# Tuning a minibinder against a bacterial DUF4864 protein

Our target is a bacterial DUF4864 domain-containing protein, possibly just one domain of it.

Target sequence: MTCTPLPTTTASTGVKCRSAVALFVALGFTAAPVAMPTDAHAAREAHIEAEQKAASVAHHDLVAIQQVIREQMAAFSADDAQAAFKYATPMVQKRFGNADKFFAMVKTGYAPLYRARMVSFHLAKPDRGNEDAIIQSVIIQGPTGLLVNALYRMVRMDGGEWRIAGCVLRQSEEMAL

Starting minibinder: MTFAEAVQRKADELLSGNQREKIRELGRQFPNVDSRELDELVRIADIASRDEDEAISALFDLMADLGPA

This is the structural model for those sequences.
Amino acid sequence: MTCTPLPTTTASTGVKCRSAVALFVALGFTAAPVAMPTDAHAAREAHIEAEQKAASVAHHDLVAIQQVIREQMAAFSADDAQAAFKYATPMVQKRFGNADKFFAMVKTGYAPLYRARMVSFHLAKPDRGNEDAIIQSVIIQGPTGLLVNALYRMVRMDGGEWRIAGCVLRQSEEMAL
Amino acid sequence: MTFAEAVQRKADELLSGNQREKIRELGRQFPNVDSRELDELVRIADIASRDEDEAISALFDLMADLGPA
């Protein structure tokens, strides 16, 4: 049995709108009645500002990081193991030995990254305050439609380019649309 | 499947804070793994309920030290 949705509160007193006492039709009832929309809007704006402030000095770094992740995932979709492998750090590359072993591991251990349907970038934070090591959260919809939250550890190389030092997949609480 | 691969697949459970049995399962699946690595997993799991960011950082550090597949 599904629960019946509650009627909207605006169906309550201010519906027909007028009321000198209030309201507001006010009509009034613009967003106000749902002060909740106003509250939610303010909370969203505060959250957006915090993210922007946290990333303002690092804006070009976020762009570069996100580009690297998109390009590696495009290489996975193209079955281009060598292209995908070069976005990994030298340490990761040495650990796997060659691109084919790396790509085989991706297909078995990180399946949602292979031919993902959607990629959405979320919060990025310095790893323990290190500006040269950023953990980027990414919501990925895999080829089956399953959503996962991928955490990428991104490291800035001596030449200034960013590379992928690791990836951890977690269950996503978000629903696909 | 290697120990590093198994840790990756259980990452969400390790970070959720209800993970001691999962670590015991890993120890049984990989009886030759250095007990210090299992101890580190326990430490990461204990941190996760208090400081998820530090647990995530520690998990990345552990996985960087583990061998490849």
């Amino acid at each position: 049995m599904t629960c019946t949705p509650l009627p909207t509160t605006t169906a309550s007193t201010g519906v027909k709108c007028r009321s000198a006492v209030a309201l507001f039709v006010a009509l009034g009832f613009t967003a106000a009645p749902v002060a909740m929309p106003t509250d939610a809007h303010a909370a969203r704006e505060a959250h957006i500002e915090a993210e922007q402030k946290a990333a303002s000095v690092a804006h070009h770094d976020l762009v570069a990081i996100q580009q690297v992740i998109r390009e590696q995932m495009a290489a996975f979709s193209a079955d281009d193991a060598q292209a995908a492998f070069k976005y990994a750090t030298p340490m990761v590359q040495k650990r796997f030995g060659n691109a084919d072993k790396f790509f085989a591991m991706v297909k078995t251990g990180y399946a949602p990254l292979y031919r993902a349907r959607m990629v959405s970038f979320h919060l990025a934070k310095p790893d323990r305050g290190n500006e040269d090591a950023i953990i980027q959260s990414v919501i990925i919809q895999g080829p089956t439609g399953l959503l996962v939250n991928a955490l990428y550890r991104m490291v800035r190389m001596d030449g200034g380019e960013w590379r992928i030092a690791g990836c951890v997949l977690r269950q996503s609480e978000e629903m696909a649309l | 499947m290697t120990f590093a691969e198994a840790v990756q697949r259980k990452a969400d459970e390790l970070l959720s804070g209800n993970q001691r049995e999962k670590i015991r399962e890993l120890g049984r699946q990989f009886p030759n793994v250095d007990s210090r690595e299992l101890d580190e997993l326990v430490r990461i799991a204990d941190i996760a309920s208090r400081d998820e960011d530090e647990a995530i950082s520690a998990l990345f550090d552990l996985m960087a030290d583990l061998g490849p597949a």

Every structure and outcome here is a computational prediction, untested by experiment.

## 1. R9Q + A58P

We begin with binder Arg9, which hydrogen-bonds to the backbone of target Thr108, and Ala58, which grazes target Arg128. Predicted affinity decreases, so the starting design remains our reference, the best so far.

Neither new residue holds a steady contact, and binder Asp12 loses its salt bridge to target Arg170. The missing hydrogen bond could be responsible, as could a proline straining the helix.

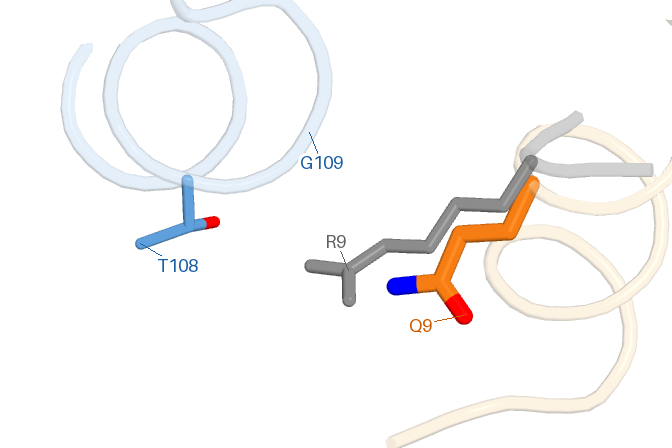
R9Q near target Thr108 and Gly109, with the old side chain gray, the new one orange and target residues blue. The close-ups each come from a single predicted structure, whose polar contacts are dashed; the discussion ignores those that don't recur across predictions.

## 2. A64S

Binder Ala64 only brushes target Met91. With serine, predicted affinity is essentially unchanged, and the reference stays. The contact remains just as faint, so the hydroxyl apparently adds little.

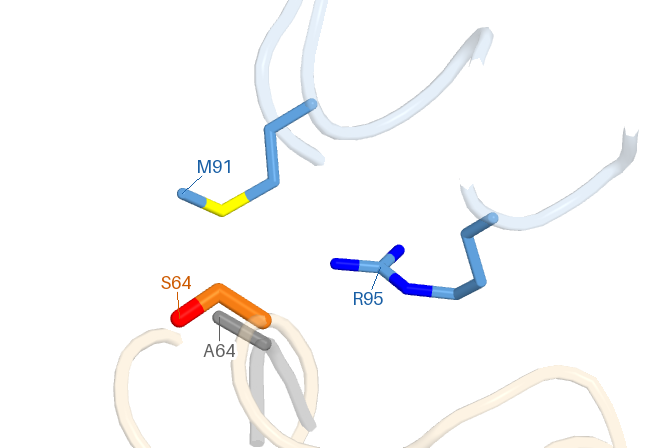
A64S near target Met91 and Arg95.

## 3. A69L

The binder's last residue, Ala69, has no steady partner. This substitution is predicted to boost binding, and the variant becomes the reference.

Leucine rests against target Arg95 and Phe96 and forms a main-chain hydrogen bond with Arg95. Its larger nonpolar side chain probably helps anchor the tail.

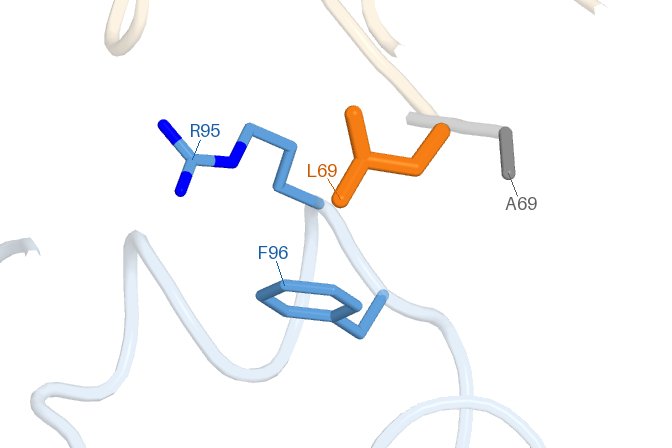
A69L beside target Arg95 and Phe96.

## 4. I56A + D61K

On the binder's fourth helix, Ile56 leans on target Leu151, while Asp61 forms salt bridges with target Arg128 and Arg153. The modelled interaction gets far weaker, and we keep the reference.

The variant cannot be placed reliably, so its contacts are unknown. Lost hydrophobic bulk and a positive charge facing arginines are both plausible causes.

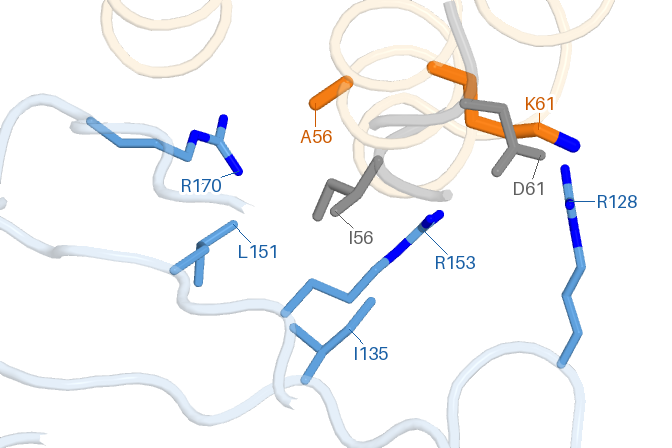
I56A + D61K overlaid on the earlier pose, with target Arg128, Ile135, Leu151, Arg153 and Arg170.

## 5. D12E + E54I

Binder Asp12 pairs with target Arg170 and hydrogen-bonds to the backbone of Gln171. Binder Glu54 pairs with target Arg128. Predicted affinity decreases, and both substitutions are dropped.

Glu12 keeps the hydrogen bond but loses the salt bridge, and Ile54 has no steady partner. The lost charge pairs may matter, though we cannot apportion the effect.

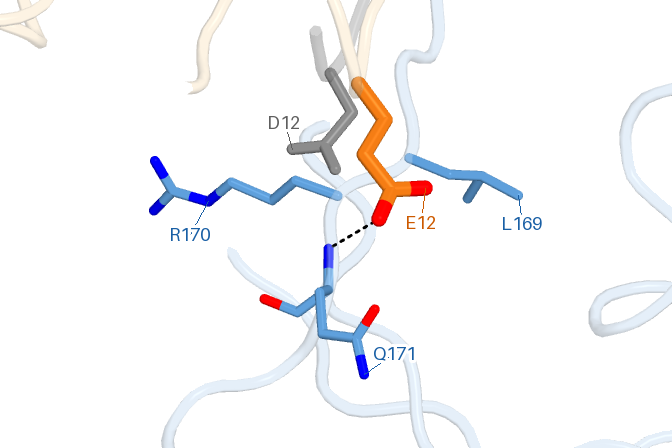
D12E beside target Leu169, Arg170 and Gln171.

## 6. E37Y + P68F

Binder Glu37 has no steady contact, and Pro68, in the tail, only skims target Arg95. The modelled interaction gets stronger, and we carry both substitutions forward.

Tyr37 stays off the interface. Phe68 lies against target Met105 and Tyr110, and makes a backbone hydrogen bond to Arg95. That aromatic packing is the likelier explanation, although it is not tested alone.

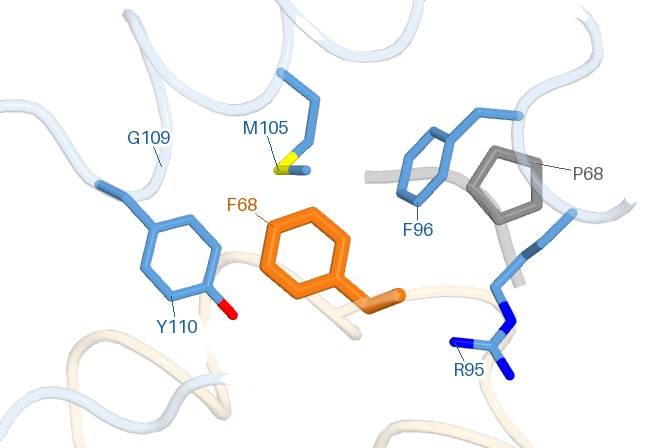
P68F, with the old binder overlaid on the new pose, among target Arg95, Phe96, Met105, Gly109 and Tyr110.

## 7. E5P + I56M

Binder Glu5 lightly touches target Thr108 and Gly109, and Ile56 sits against target Leu151. This pair is predicted to diminish binding sharply, so the reference stands.

Met56 still reaches Leu151, but Pro5 loses contact, the binder shifts, and its Arg9 lets go of target Thr108. Proline may distort the first helix, or methionine may fit less snugly than branched isoleucine.

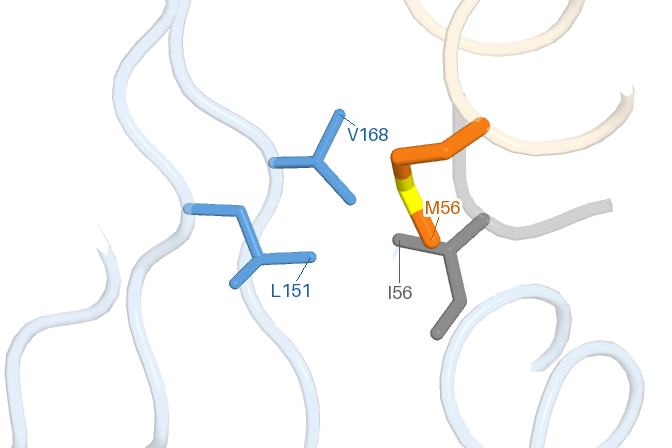
I56M, with the old binder overlaid on the new pose, near target Leu151 and Val168.

## 8. E54D

Now we shorten binder Glu54, the partner of target Arg128. The modelled interaction holds about level, and we retain glutamate. Aspartate makes the same salt bridge, suggesting that either length will do.

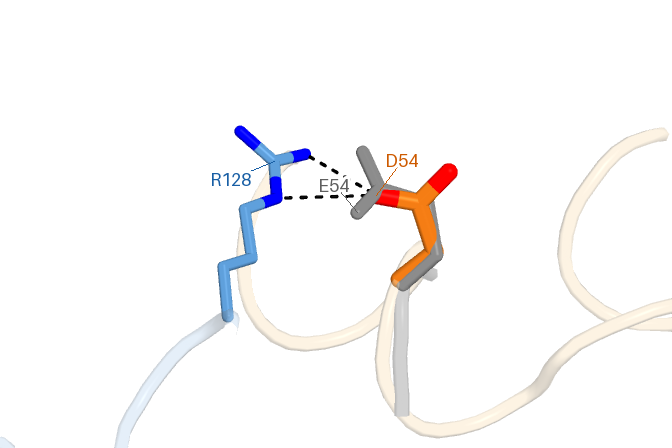
E54D beside target Arg128.

## 9. Q8H + K10M

Binder Gln8 contacts target Tyr110 and Leu169, hydrogen-bonding to the latter's backbone. Binder Lys10 has no steady partner. Predicted affinity increases, giving us a new reference.

His8 preserves those contacts and adds target Val168, while Met10 stays off the interface and binder Arg9 loses its bond to target Thr108. A ring that both packs and hydrogen-bonds may suit this spot, though Met10 could contribute indirectly.

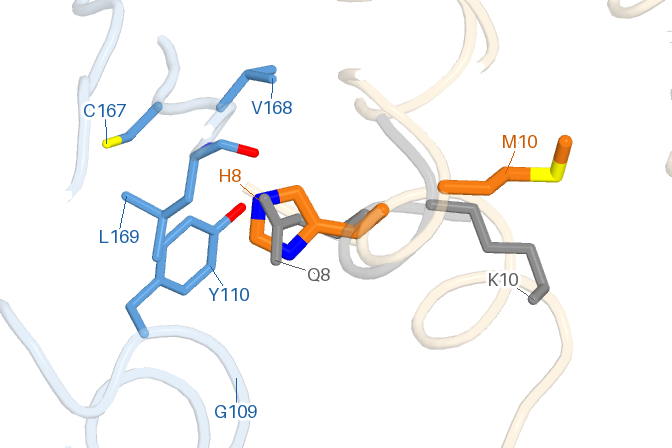
Q8H + K10M, with target Gly109, Tyr110, Cys167, Val168 and Leu169.

## 10. D12E + F60E

Binder Asp12 pairs with target Arg170. Binder Phe60 covers a stretch of target strands that includes Ile135, Leu151, Tyr152 and Val168. Predicted affinity decreases steeply, and the reference is kept.

Neither glutamate finds a steady partner, and binder His8 loses target Val168 and Leu169. Putting a charge on that largely nonpolar surface is probably costly, but D12E may share the blame.

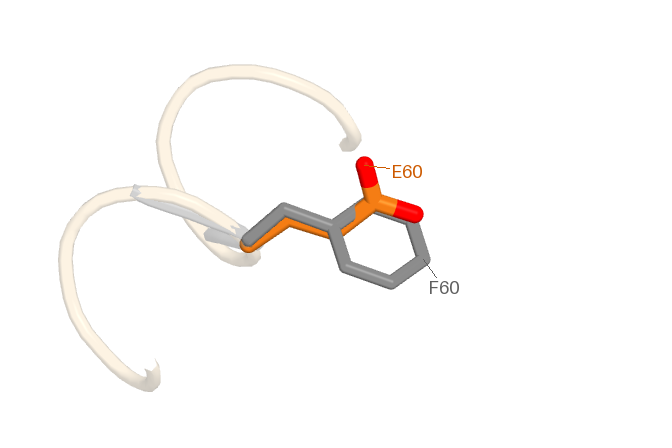
F60E, with the old binder overlaid on the new pose and no target residue close enough to draw.

## 11. L69K

By now, binder Leu69 nestles among target Val92, Phe102, Met105, Tyr110, Gly166 and Cys167, with a main-chain hydrogen bond to Cys167. With lysine, the modelled interaction gets much weaker, so leucine stays.

Lys69 makes no lasting contact, and binder His8 again loses target Val168 and Leu169. This greasy pocket presumably cannot compensate for burying a charge.

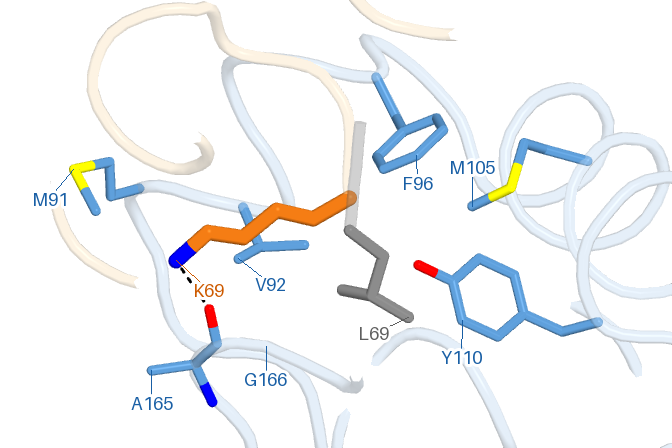
L69K near target Met91, Val92, Phe96, Met105, Tyr110, Ala165 and Gly166.

## 12. A58Q + F68N

Binder Ala58 grazes target Arg128, while Phe68 engages target Arg95, Met105 and Tyr110. Together the substitutions are predicted to diminish binding greatly, and neither is kept.

Gln58 is as peripheral as alanine was, but Asn68 trades the ring's contacts for target Phe96. That points to lost aromatic packing, without isolating it.

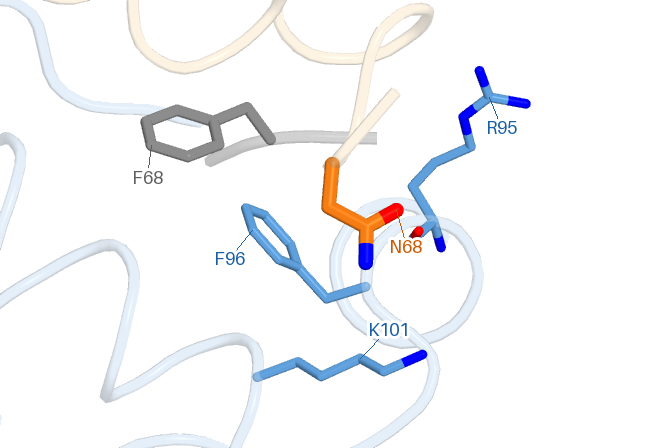
F68N, with the old binder overlaid on the new pose, near target Arg95, Phe96 and Lys101.

## 13. L69A

Next we trim binder Leu69, in its pocket by target Phe102 and Met105, back to alanine. Predicted affinity decreases, though less than with lysine, and the reference holds.

Ala69 touches target Val92 and Phe96 and makes a backbone hydrogen bond to Tyr110, but misses much of the pocket. Nonpolar bulk seems to matter here.

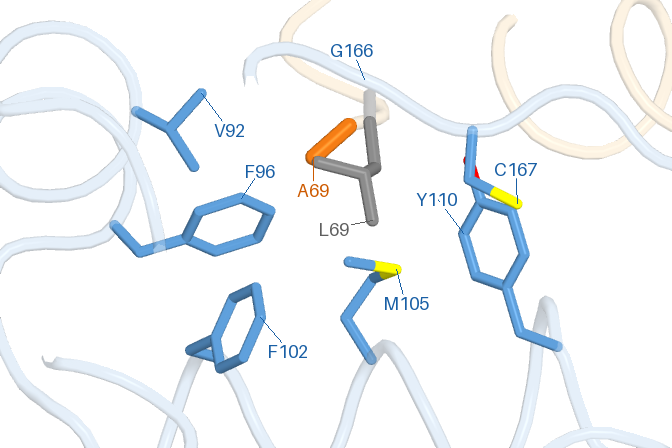
L69A among target Val92, Phe96, Phe102, Met105, Tyr110, Gly166 and Cys167.

## 14. E54Q

Here we neutralize binder Glu54, which pairs with target Arg128. Predicted affinity hardly moves, and the reference is unchanged.

Glutamine only brushes the arginine, so this salt bridge looks dispensable. That casts suspicion on D12E in variant 5, although isoleucine at 54 could carry its own cost.

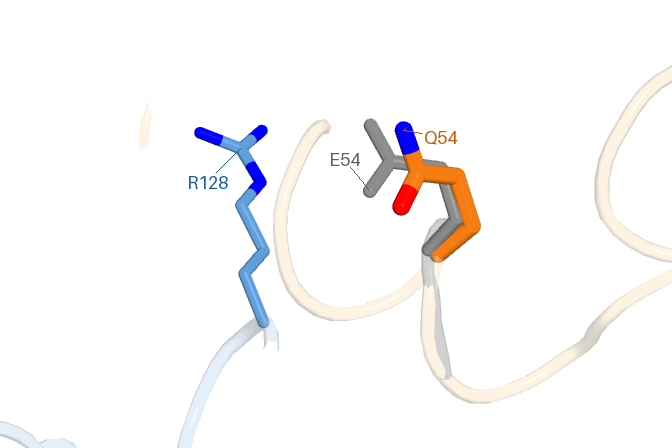
E54Q beside target Arg128.

## 15. D12E + A64R

Binder Asp12 pairs with target Arg170, and Ala64 now skims target Arg95. The modelled interaction gets far weaker, and we set this variant aside.

Glu12 hydrogen-bonds to the backbone of target Gln171 but again loses the salt bridge. Arg64 reaches target Met91 while bringing its charge close to Arg153. Both repulsion and the lost pairing may contribute.

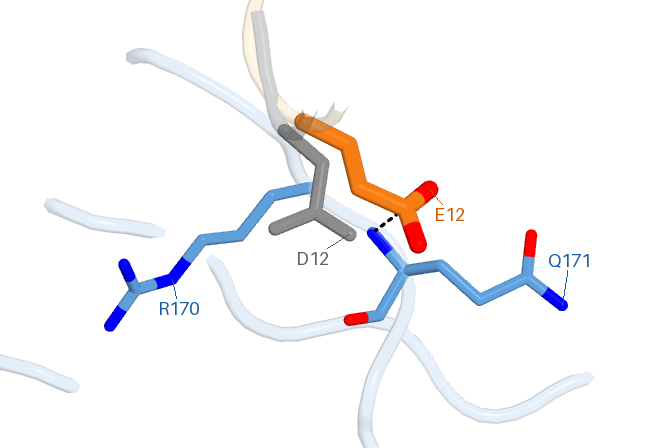
D12E beside target Arg170 and Gln171.

## What this target wants

The best design overall is variant 9, carrying Q8H + K10M + E37Y + P68F + A69L. Its interface is confidently modelled, and its predicted affinity is far above that of the starting design.

Final sequence: MTFAEAVHRMADELLSGNQREKIRELGRQFPNVDSRYLDELVRIADIASRDEDEAISALFDLMADLGFL

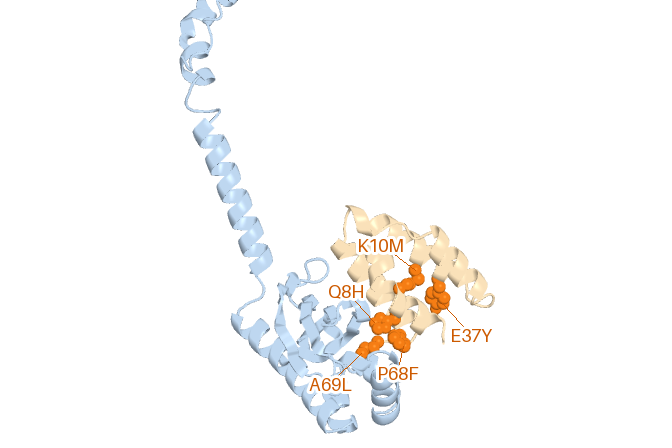
The final complex, with the target pale blue, the binder pale orange and side chains that differ from the start as orange spheres.

The predictions favor hydrophobic anchors on the binder: Leu69 in the target's pocket by Val92 and Phe102, Phe68 against Met105 and Tyr110, and Phe60 and Ile56 on the strands around Leu151. Only position 69 is supported by single substitutions. At binder position 8, they favor a histidine that both packs and hydrogen-bonds at target Leu169.

Around these anchors, acidic binder residues meet basic target ones: Asp12 and Glu52 with Arg170, Asp53 with Lys125, and Asp61 with Arg128 and Arg153. Binder position 54 tolerates aspartate or glutamine, and 64 accepts serine.

The predictions argue against shrinking or charging the anchors. More tentatively, since these changes always come paired, they disfavor positive charge near target Arg153, glutamate at binder position 12, and proline within the binder's helices.